Scientist: The target is a SWIM-type domain-containing protein, with the sequence MVKLKVSSQVRRKGYTIFKSNGVKIALETNERIHFNVKGENEEHFVIFDKKRKKFSCDCQFFALHEKPCSHIYAAYLFLKSSKRL

The starting nanobody, numbered sequentially along its chain, is QVQLQESGGGLVQAGGSLRLSCAASGGTYSIKTMAWFRQAPGKAREFAAGISWRTGRTDYEDSVKGRFTISRDNAKNTMYLQMNSLKPEDTAVYYCAASPVERRRLKVPQEFYDYWGKGTQVTVSS

The two are predicted to dock like this:
């Protein structure tokens, strides 16, 4: 089971994105799930690597910190709600 | 499963030109985008140029814009990179990459490209 530890701010923002239907699966392959995730100003791309059980995002926060961002948290909630974790 | 094979690398003097090819095989109908990444010694692999397979839309890293041209031949399942006005700092291993996802932006981190070739060495001597 994948578990994400995030700040309360990241959790709150990610939950808002998820509840507003801001997460869509763009494509799922045997190896990866590709997501489009709404951001404040632009769409962001998230991937989930099924084998490594690891999320990545194209946003600046993730590029700088390599820690779960609100977009990743939203995608995580999407997968959890559909029992895919 | 998609397989990618680069060719066309080699040694060239500064100011010269090279044309790289990337032949795709195995499940190529699923490819939506392709790109060239490059990795100089001791550095991270970085995006150089990308192309949408469906639309032909392109994007380039700023340092190669105007000198490199990416193109595709859908009938041959082959992507090309024409590299002109080569500089010593263009020395790198050049990797072909492909993704089954059509995105609004082609210039994205390497993690977002699913399939990779083994790379071809380009060396630009002064």

All structures and effects on binding here are computed, and none has been checked by experiment.

The first candidate carries K32P in CDR1, where the binder's Lys32 has no stable contact with the target. What happens?

Colleague: The modelled interface improves, so the swap stays. Pro32 makes no stable contact either, but the binder's nearby Tyr29 now rests against the target's Thr29 and hydrogen-bonds to the backbone of its Asn30. Proline restricts the backbone, which may hold CDR1 in a shape that presents the tyrosine.

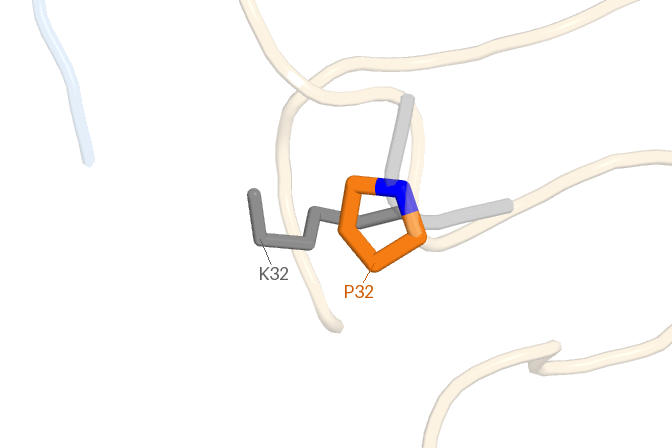
K32P, with the old side chain gray and the new one orange; target residues, blue in these close-ups, are too distant to appear. Throughout, dashed lines are the polar contacts of just the one model drawn; the discussion ignores those that don't recur across predictions.

Scientist: What about R103L with E111I, both in CDR3? Arg103 hydrogen-bonds to the target's His34 and lies against its Phe45, while Glu111 makes a backbone hydrogen bond to its Arg32.

Colleague: Predicted affinity is higher, and both are carried forward. Leu103 gives up the hydrogen bond but stays against Phe45. Ile111 keeps the backbone bond and adds contact with the target's Ile47 and Ser56, and the binder's Arg104 gains a salt bridge to the target's Glu43. Nonpolar side chains plausibly suit the patch around Phe45 and Ile47, though neither swap can be credited separately.

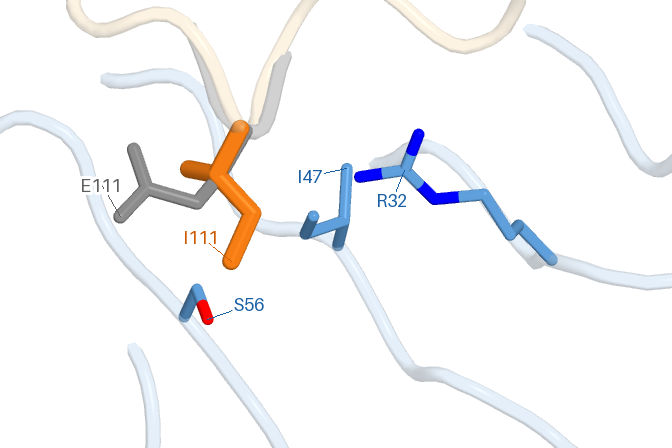
E111I beside the target's Arg32, Ile47 and Ser56.

Scientist: Pro100, in CDR3, sits against the target's Leu27 and Thr29. How does P100K fare?

Colleague: It is far less likely to bind, by the model, so proline stays. No reliable binding arrangement emerges, leaving no new contacts to read. A flexible, charged lysine may sacrifice both the loop's rigidity and a compact fit against Leu27.

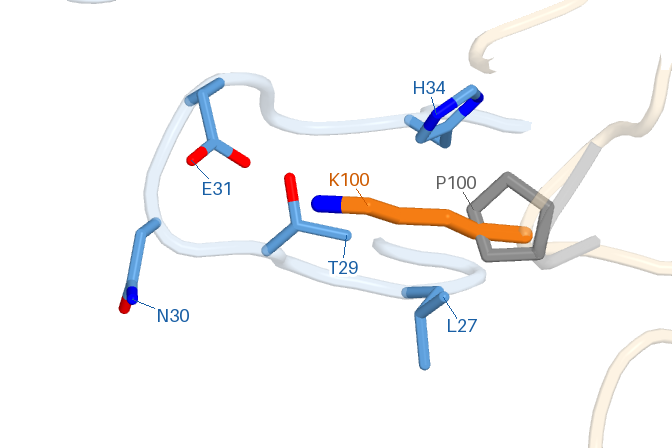
P100K, overlaid on the earlier design's pose, near the target's Leu27, Thr29 and His34.

Scientist: And Y29H? The binder's Tyr29 has those contacts with the target's Thr29 and Asn30 backbone.

Colleague: That is predicted to bind worse, and it is dropped. His29 only grazes Thr29, and the hydrogen bond is gone. The smaller ring probably cannot reach as far as tyrosine and its hydroxyl.

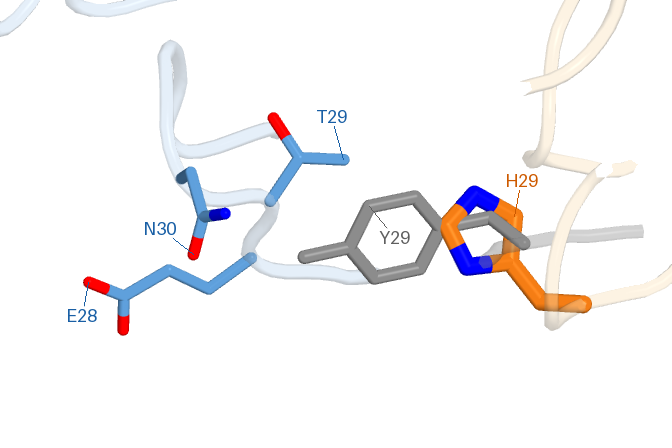
Y29H near the target's Glu28, Thr29 and Asn30.

Scientist: In CDR3, Tyr115 only brushes the target's Thr29. What does Y115W do?

Colleague: The swap is predicted to be about neutral, and the best design so far is unchanged. Trp115 finds no lasting contact, and the binder's Val101 loses touch with the target's Leu27. At this peripheral position, a larger ring seems to have little to engage.

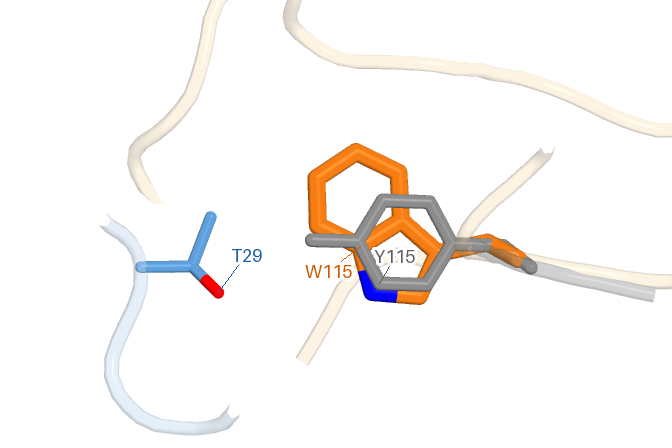
Y115W beside the target's Thr29.

Scientist: Take Y29F with I111E. Tyr29 meets the target's Thr29 and Asn30, while Ile111 touches its Ile47 and Ser56 and bonds through the backbone to its Arg32.

Colleague: The modelled interface deteriorates sharply, and neither is kept. Phe29, which lacks the hydroxyl, has no stable contact. Glu111 retains the backbone bond but loses Ile47 and Ser56. Either loss could matter, and the pair doesn't reveal which costs more.

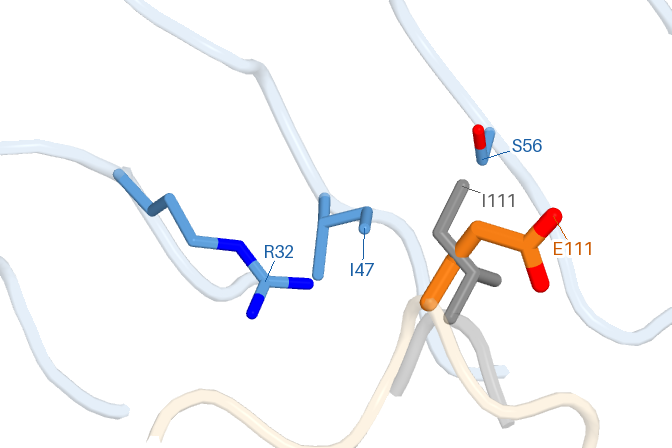
I111E near the target's Arg32, Ile47 and Ser56.

Scientist: Phe112, in CDR3, nestles among the target's Phe45, Val46, Ile47, Cys57 and Asp58. What comes of F112Y?

Colleague: Predicted affinity is much lower, so phenylalanine remains. The model cannot place this binder with confidence. Tyrosine adds only a hydroxyl, which suggests a snug, largely nonpolar site where an extra polar group has no room or no partner.

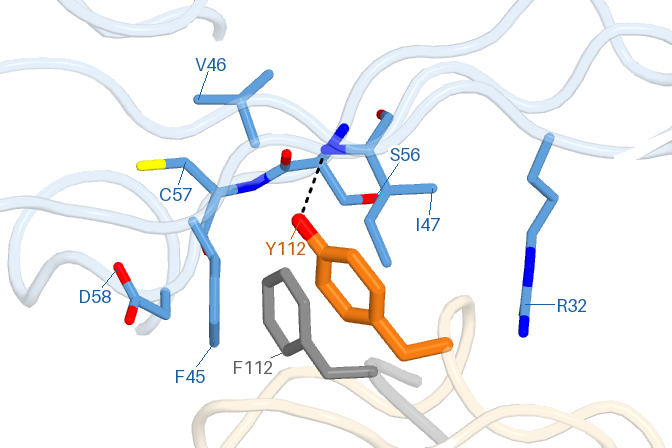
F112Y among the target's Phe45, Val46, Ile47, Cys57 and Asp58.

Scientist: How about P100E, at the proline that lies against the target's Leu27 and Thr29?

Colleague: This is predicted to be strongly deleterious and is set aside. No dependable pose appears. Since opposite charges give the same result, the likelier explanation is the loss of proline's shape or nonpolar surface, whatever the sign of the charge.

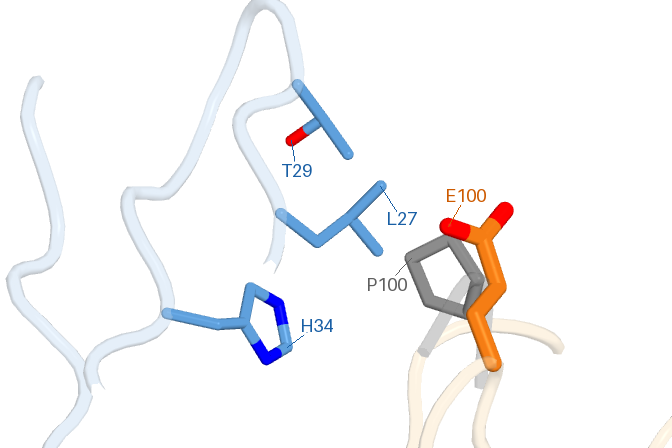
P100E near the target's Leu27, Thr29 and His34.

Scientist: Another candidate combines R105L and F112R. Arg105, in CDR3, forms salt bridges with the target's Glu42 and Asp58, hydrogen-bonds to its Glu43 backbone and leans on its Phe45. Phe112 occupies the site running from Phe45 to Asp58.

Colleague: The pair is predicted to bind far worse and is discarded. There is no trustworthy complex to inspect. Leucine cannot form salt bridges, and arginine brings charge to a mostly nonpolar site, so either could be responsible.

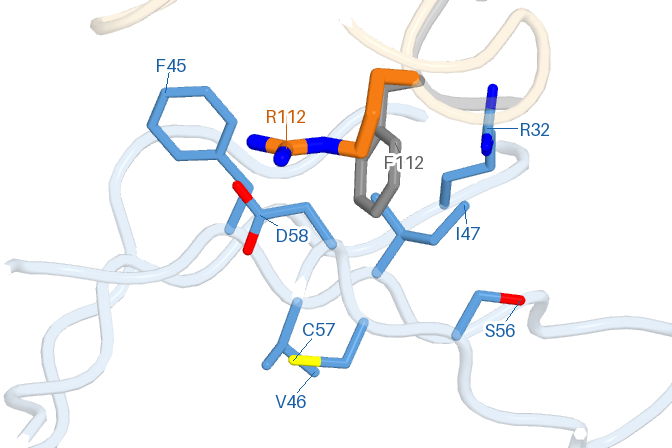
F112R, overlaid on the earlier design's pose, among the target's Phe45, Val46, Ile47, Cys57 and Asp58.

Scientist: What about V101I with D114L, both in CDR3? Val101 touches the target's Leu27 and His34. Asp114 lies against its Arg32, forms a salt bridge with it and hydrogen-bonds to His34.

Colleague: Binding becomes much less likely, by the model, and both original residues stay. The binder's placement is uncertain. Leucine cannot reproduce aspartate's polar bonds, and isoleucine might crowd the valine's site, but their effects can't be separated here.

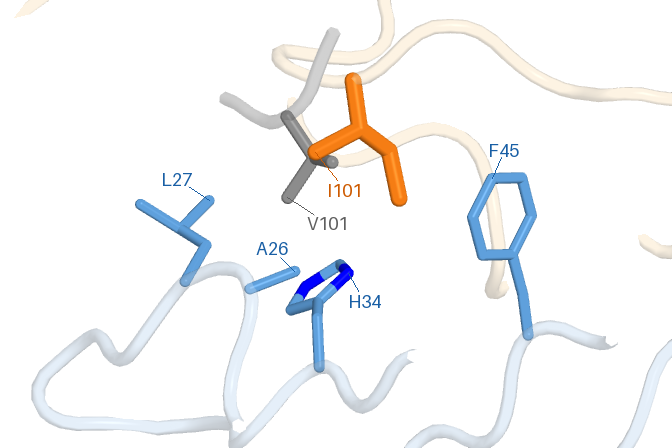
V101I near the target's Ala26, Leu27, His34 and Phe45.

Scientist: Arg104, in CDR3, has its salt bridge to the target's Glu43. What happens with R104S?

Colleague: Predicted affinity is higher, and this becomes the best design so far. Ser104 hydrogen-bonds to the same Glu43. A short side chain may keep a polar link without the cost of immobilizing a long arginine, although the contacts alone don't explain the gain.

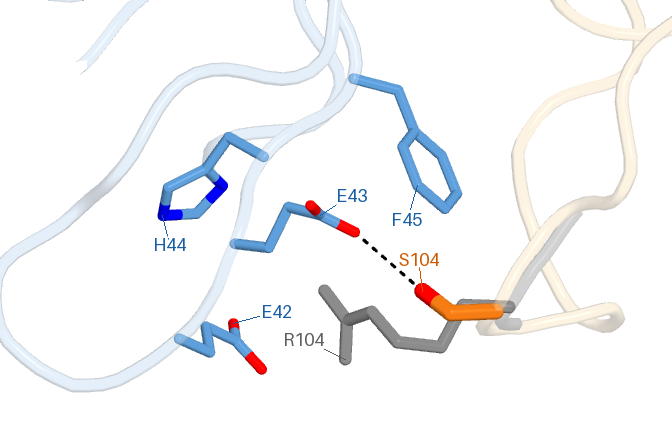
R104S near the target's Glu42, Glu43, His44 and Phe45.

Scientist: On that design, consider I111T with Y113R. Ile111 contacts the target's Ile47 and bonds through its backbone to the target's Arg32, which Tyr113, also in CDR3, only skims.

Colleague: Together they are predicted to be highly deleterious, so neither carries forward. The model settles on no convincing arrangement. Threonine offers Ile47 less nonpolar surface, and a new arginine could repel the target's Arg32, but both explanations are tentative.

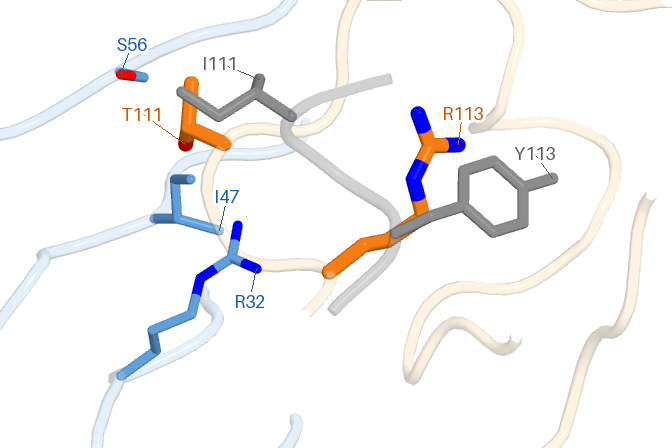
I111T and Y113R, overlaid on the earlier design's pose, with the target's Arg32, Ile47 and Ser56.

Scientist: And P32K with R105Y? The binder's Pro32 has no stable contact, while Arg105 engages the target's Glu42, Glu43, Phe45 and Asp58.

Colleague: Predicted affinity is far lower, with no reliable pose, and the pair is dropped. Tyrosine cannot supply the positive charge for the salt bridges, and restoring lysine may loosen CDR1. The starting design has a defined pose with Lys32, which makes the arginine's loss the stronger suspect, without proving it.

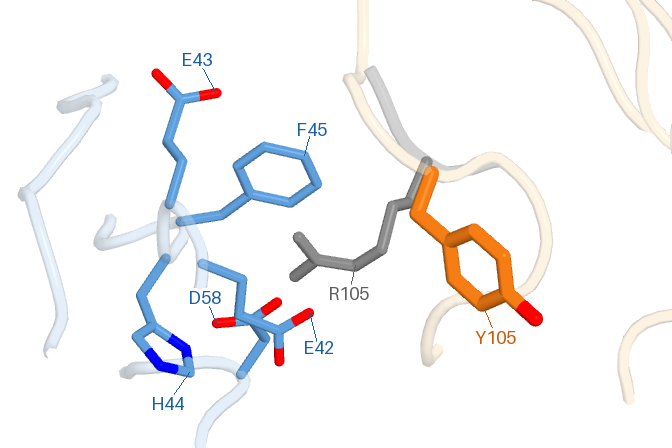
R105Y, overlaid on the earlier design's pose, near the target's Glu42, Glu43, Phe45 and Asp58.

Scientist: What of Y29V with Y115R? Tyr29 contacts the target's Thr29 and Asn30 backbone, and Tyr115 lightly touches that same threonine.

Colleague: The modelled interface deteriorates greatly, so both tyrosines stay. Val29 has no lasting contact, and Arg115 just grazes the target's Glu31. The binder's Pro100 gains contact with the target's His34, but Asp114 loses its salt bridge to Arg32 and its hydrogen bond to His34. The disturbance thus seems to spread beyond the swapped positions, though it can't be pinned on either swap.

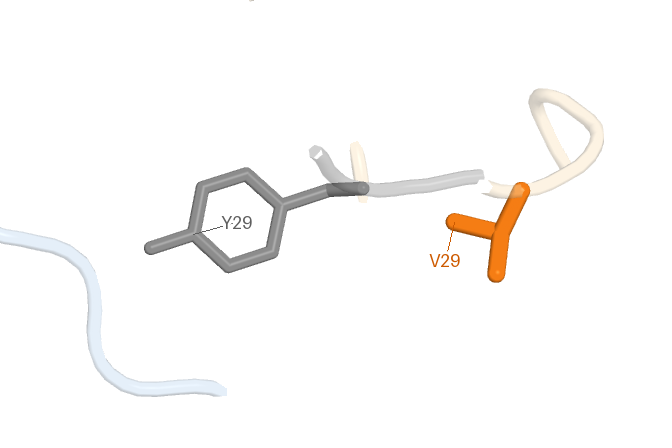
Y29V, with the old binder overlaid on the new pose and no target residue near enough to show.

Scientist: How does R105N fare alone, replacing the arginine that engages the target's Glu42, Glu43, Phe45 and Asp58?

Colleague: It is predicted to bind much worse and is not kept. Asn105 makes only glancing contact with Phe45 and Asp58. The binder's Tyr29 and Ser104 also lose their hydrogen bonds to the target's Asn30 and Glu43. Polarity alone appears insufficient, as asparagine lacks arginine's reach and charge.

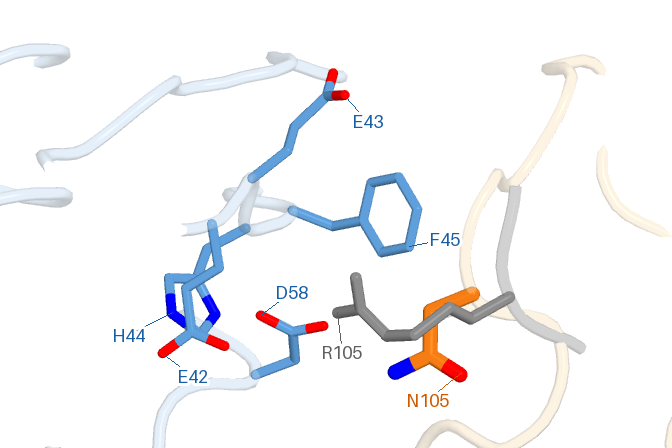
R105N near the target's Glu42, Glu43, Phe45 and Asp58.

Scientist: And Y113K, where the tyrosine has only that faint contact with the target's Arg32?

Colleague: By the model it is far less likely to bind, so Tyr113 remains. No credible pose emerges, and such a faint contact doesn't explain so large an effect. The ring may support CDR3's shape, or positive charge may be unwelcome near Arg32. Both ideas also fit the candidate carrying Y113R.

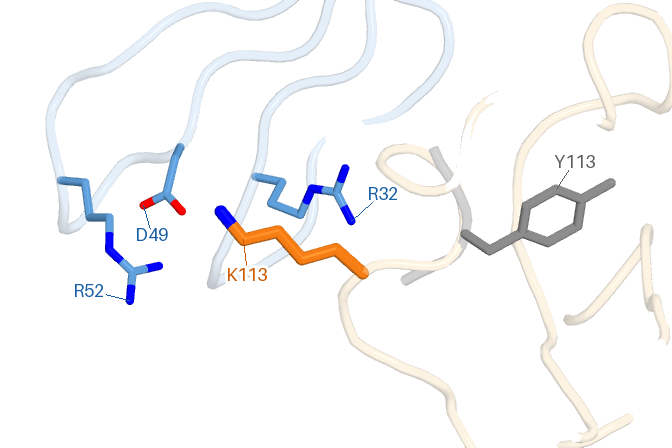
Y113K, overlaid on the earlier design's pose, near the target's Arg32, Asp49 and Arg52.

Scientist: What does F112Y do now that Ser104 is present? Phe112 still sits among the target's Phe45, Val46, Ile47, Cys57 and Asp58.

Colleague: Again it is predicted to be strongly deleterious and is set aside, with the binder's position unresolved. The same outcome in both backgrounds supports the idea that this site tolerates the hydroxyl poorly.

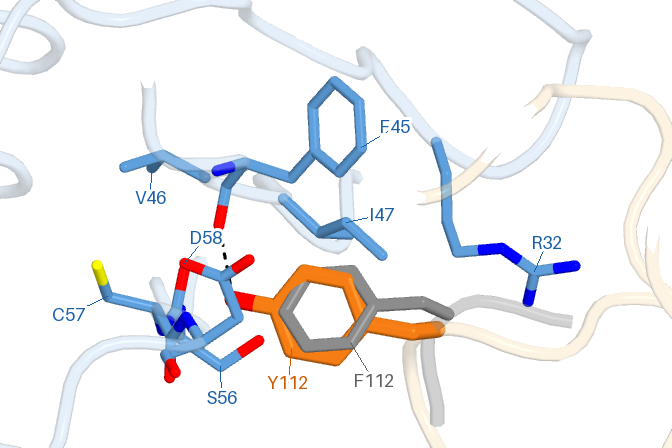
F112Y surrounded by the target's Phe45, Val46, Ile47, Cys57 and Asp58.

Scientist: And R105G, removing the side chain that bridges to the target's Glu42 and Asp58 and contacts its Glu43 and Phe45?

Colleague: Predicted affinity is much lower, so arginine stays. Gly105 keeps just a trace of contact with Phe45, and the binder's Ser104 loses its hydrogen bond to Glu43. As with asparagine, the salt bridges vanish and the neighbor lets go, suggesting that Arg105 anchors this stretch of the loop.

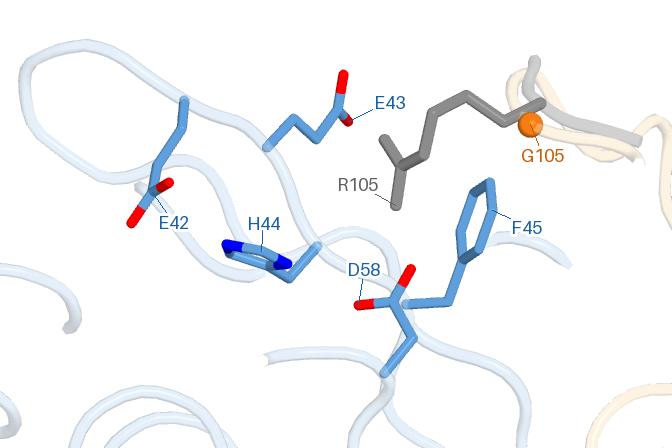
R105G near the target's Glu42, Glu43, Phe45 and Asp58.

Scientist: Which design is best overall?

Colleague: The one carrying K32P, R103L, R104S and E111I. It has a confidently modelled interface and is predicted to bind far better than the start. Its sequence is QVQLQESGGGLVQAGGSLRLSCAASGGTYSIPTMAWFRQAPGKAREFAAGISWRTGRTDYEDSVKGRFTISRDNAKNTMYLQMNSLKPEDTAVYYCAASPVELSRLKVPQIFYDYWGKGTQVTVSS

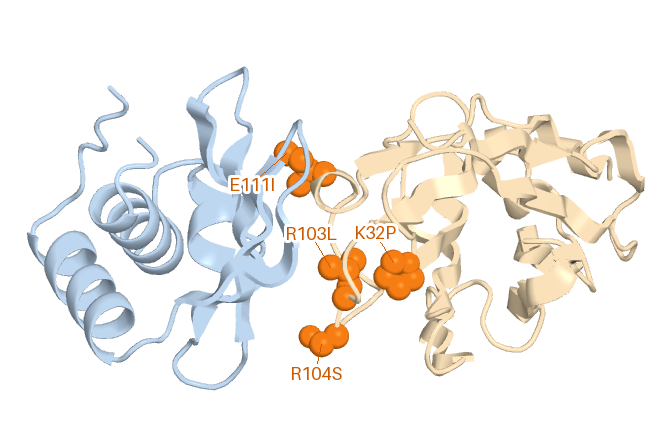
The final complex, with the target pale blue, the binder pale orange and side chains that differ from the start as orange spheres.

Scientist: So what does this target want from a binder?

Colleague: The predictions favor a CDR3 that covers the target's strands with nonpolar side chains. Phe112 sits against Phe45, Val46, Ile47 and Cys57, with the binder's Leu103 and Val108 also on Phe45, and Ile111 on Ile47. The binder's compact Pro100 and Val101 cover the target's Leu27.

Around that core, they favor Arg105, long and positive, reaching the target's Glu42 and Asp58, and the small, polar Ser104 bonding to its Glu43. The binder's acidic Asp114 complements the target's Arg32 and His34, though it is never swapped alone. In CDR1, Tyr29 reaches the target's Thr29 and Asn30, apparently helped by Pro32.

On the binder, the predictions argue against charge at 100, a hydroxyl on the ring at 112, histidine at 29, lysine at 113, and short, uncharged residues at 105. A larger ring at 115 brings no predicted gain.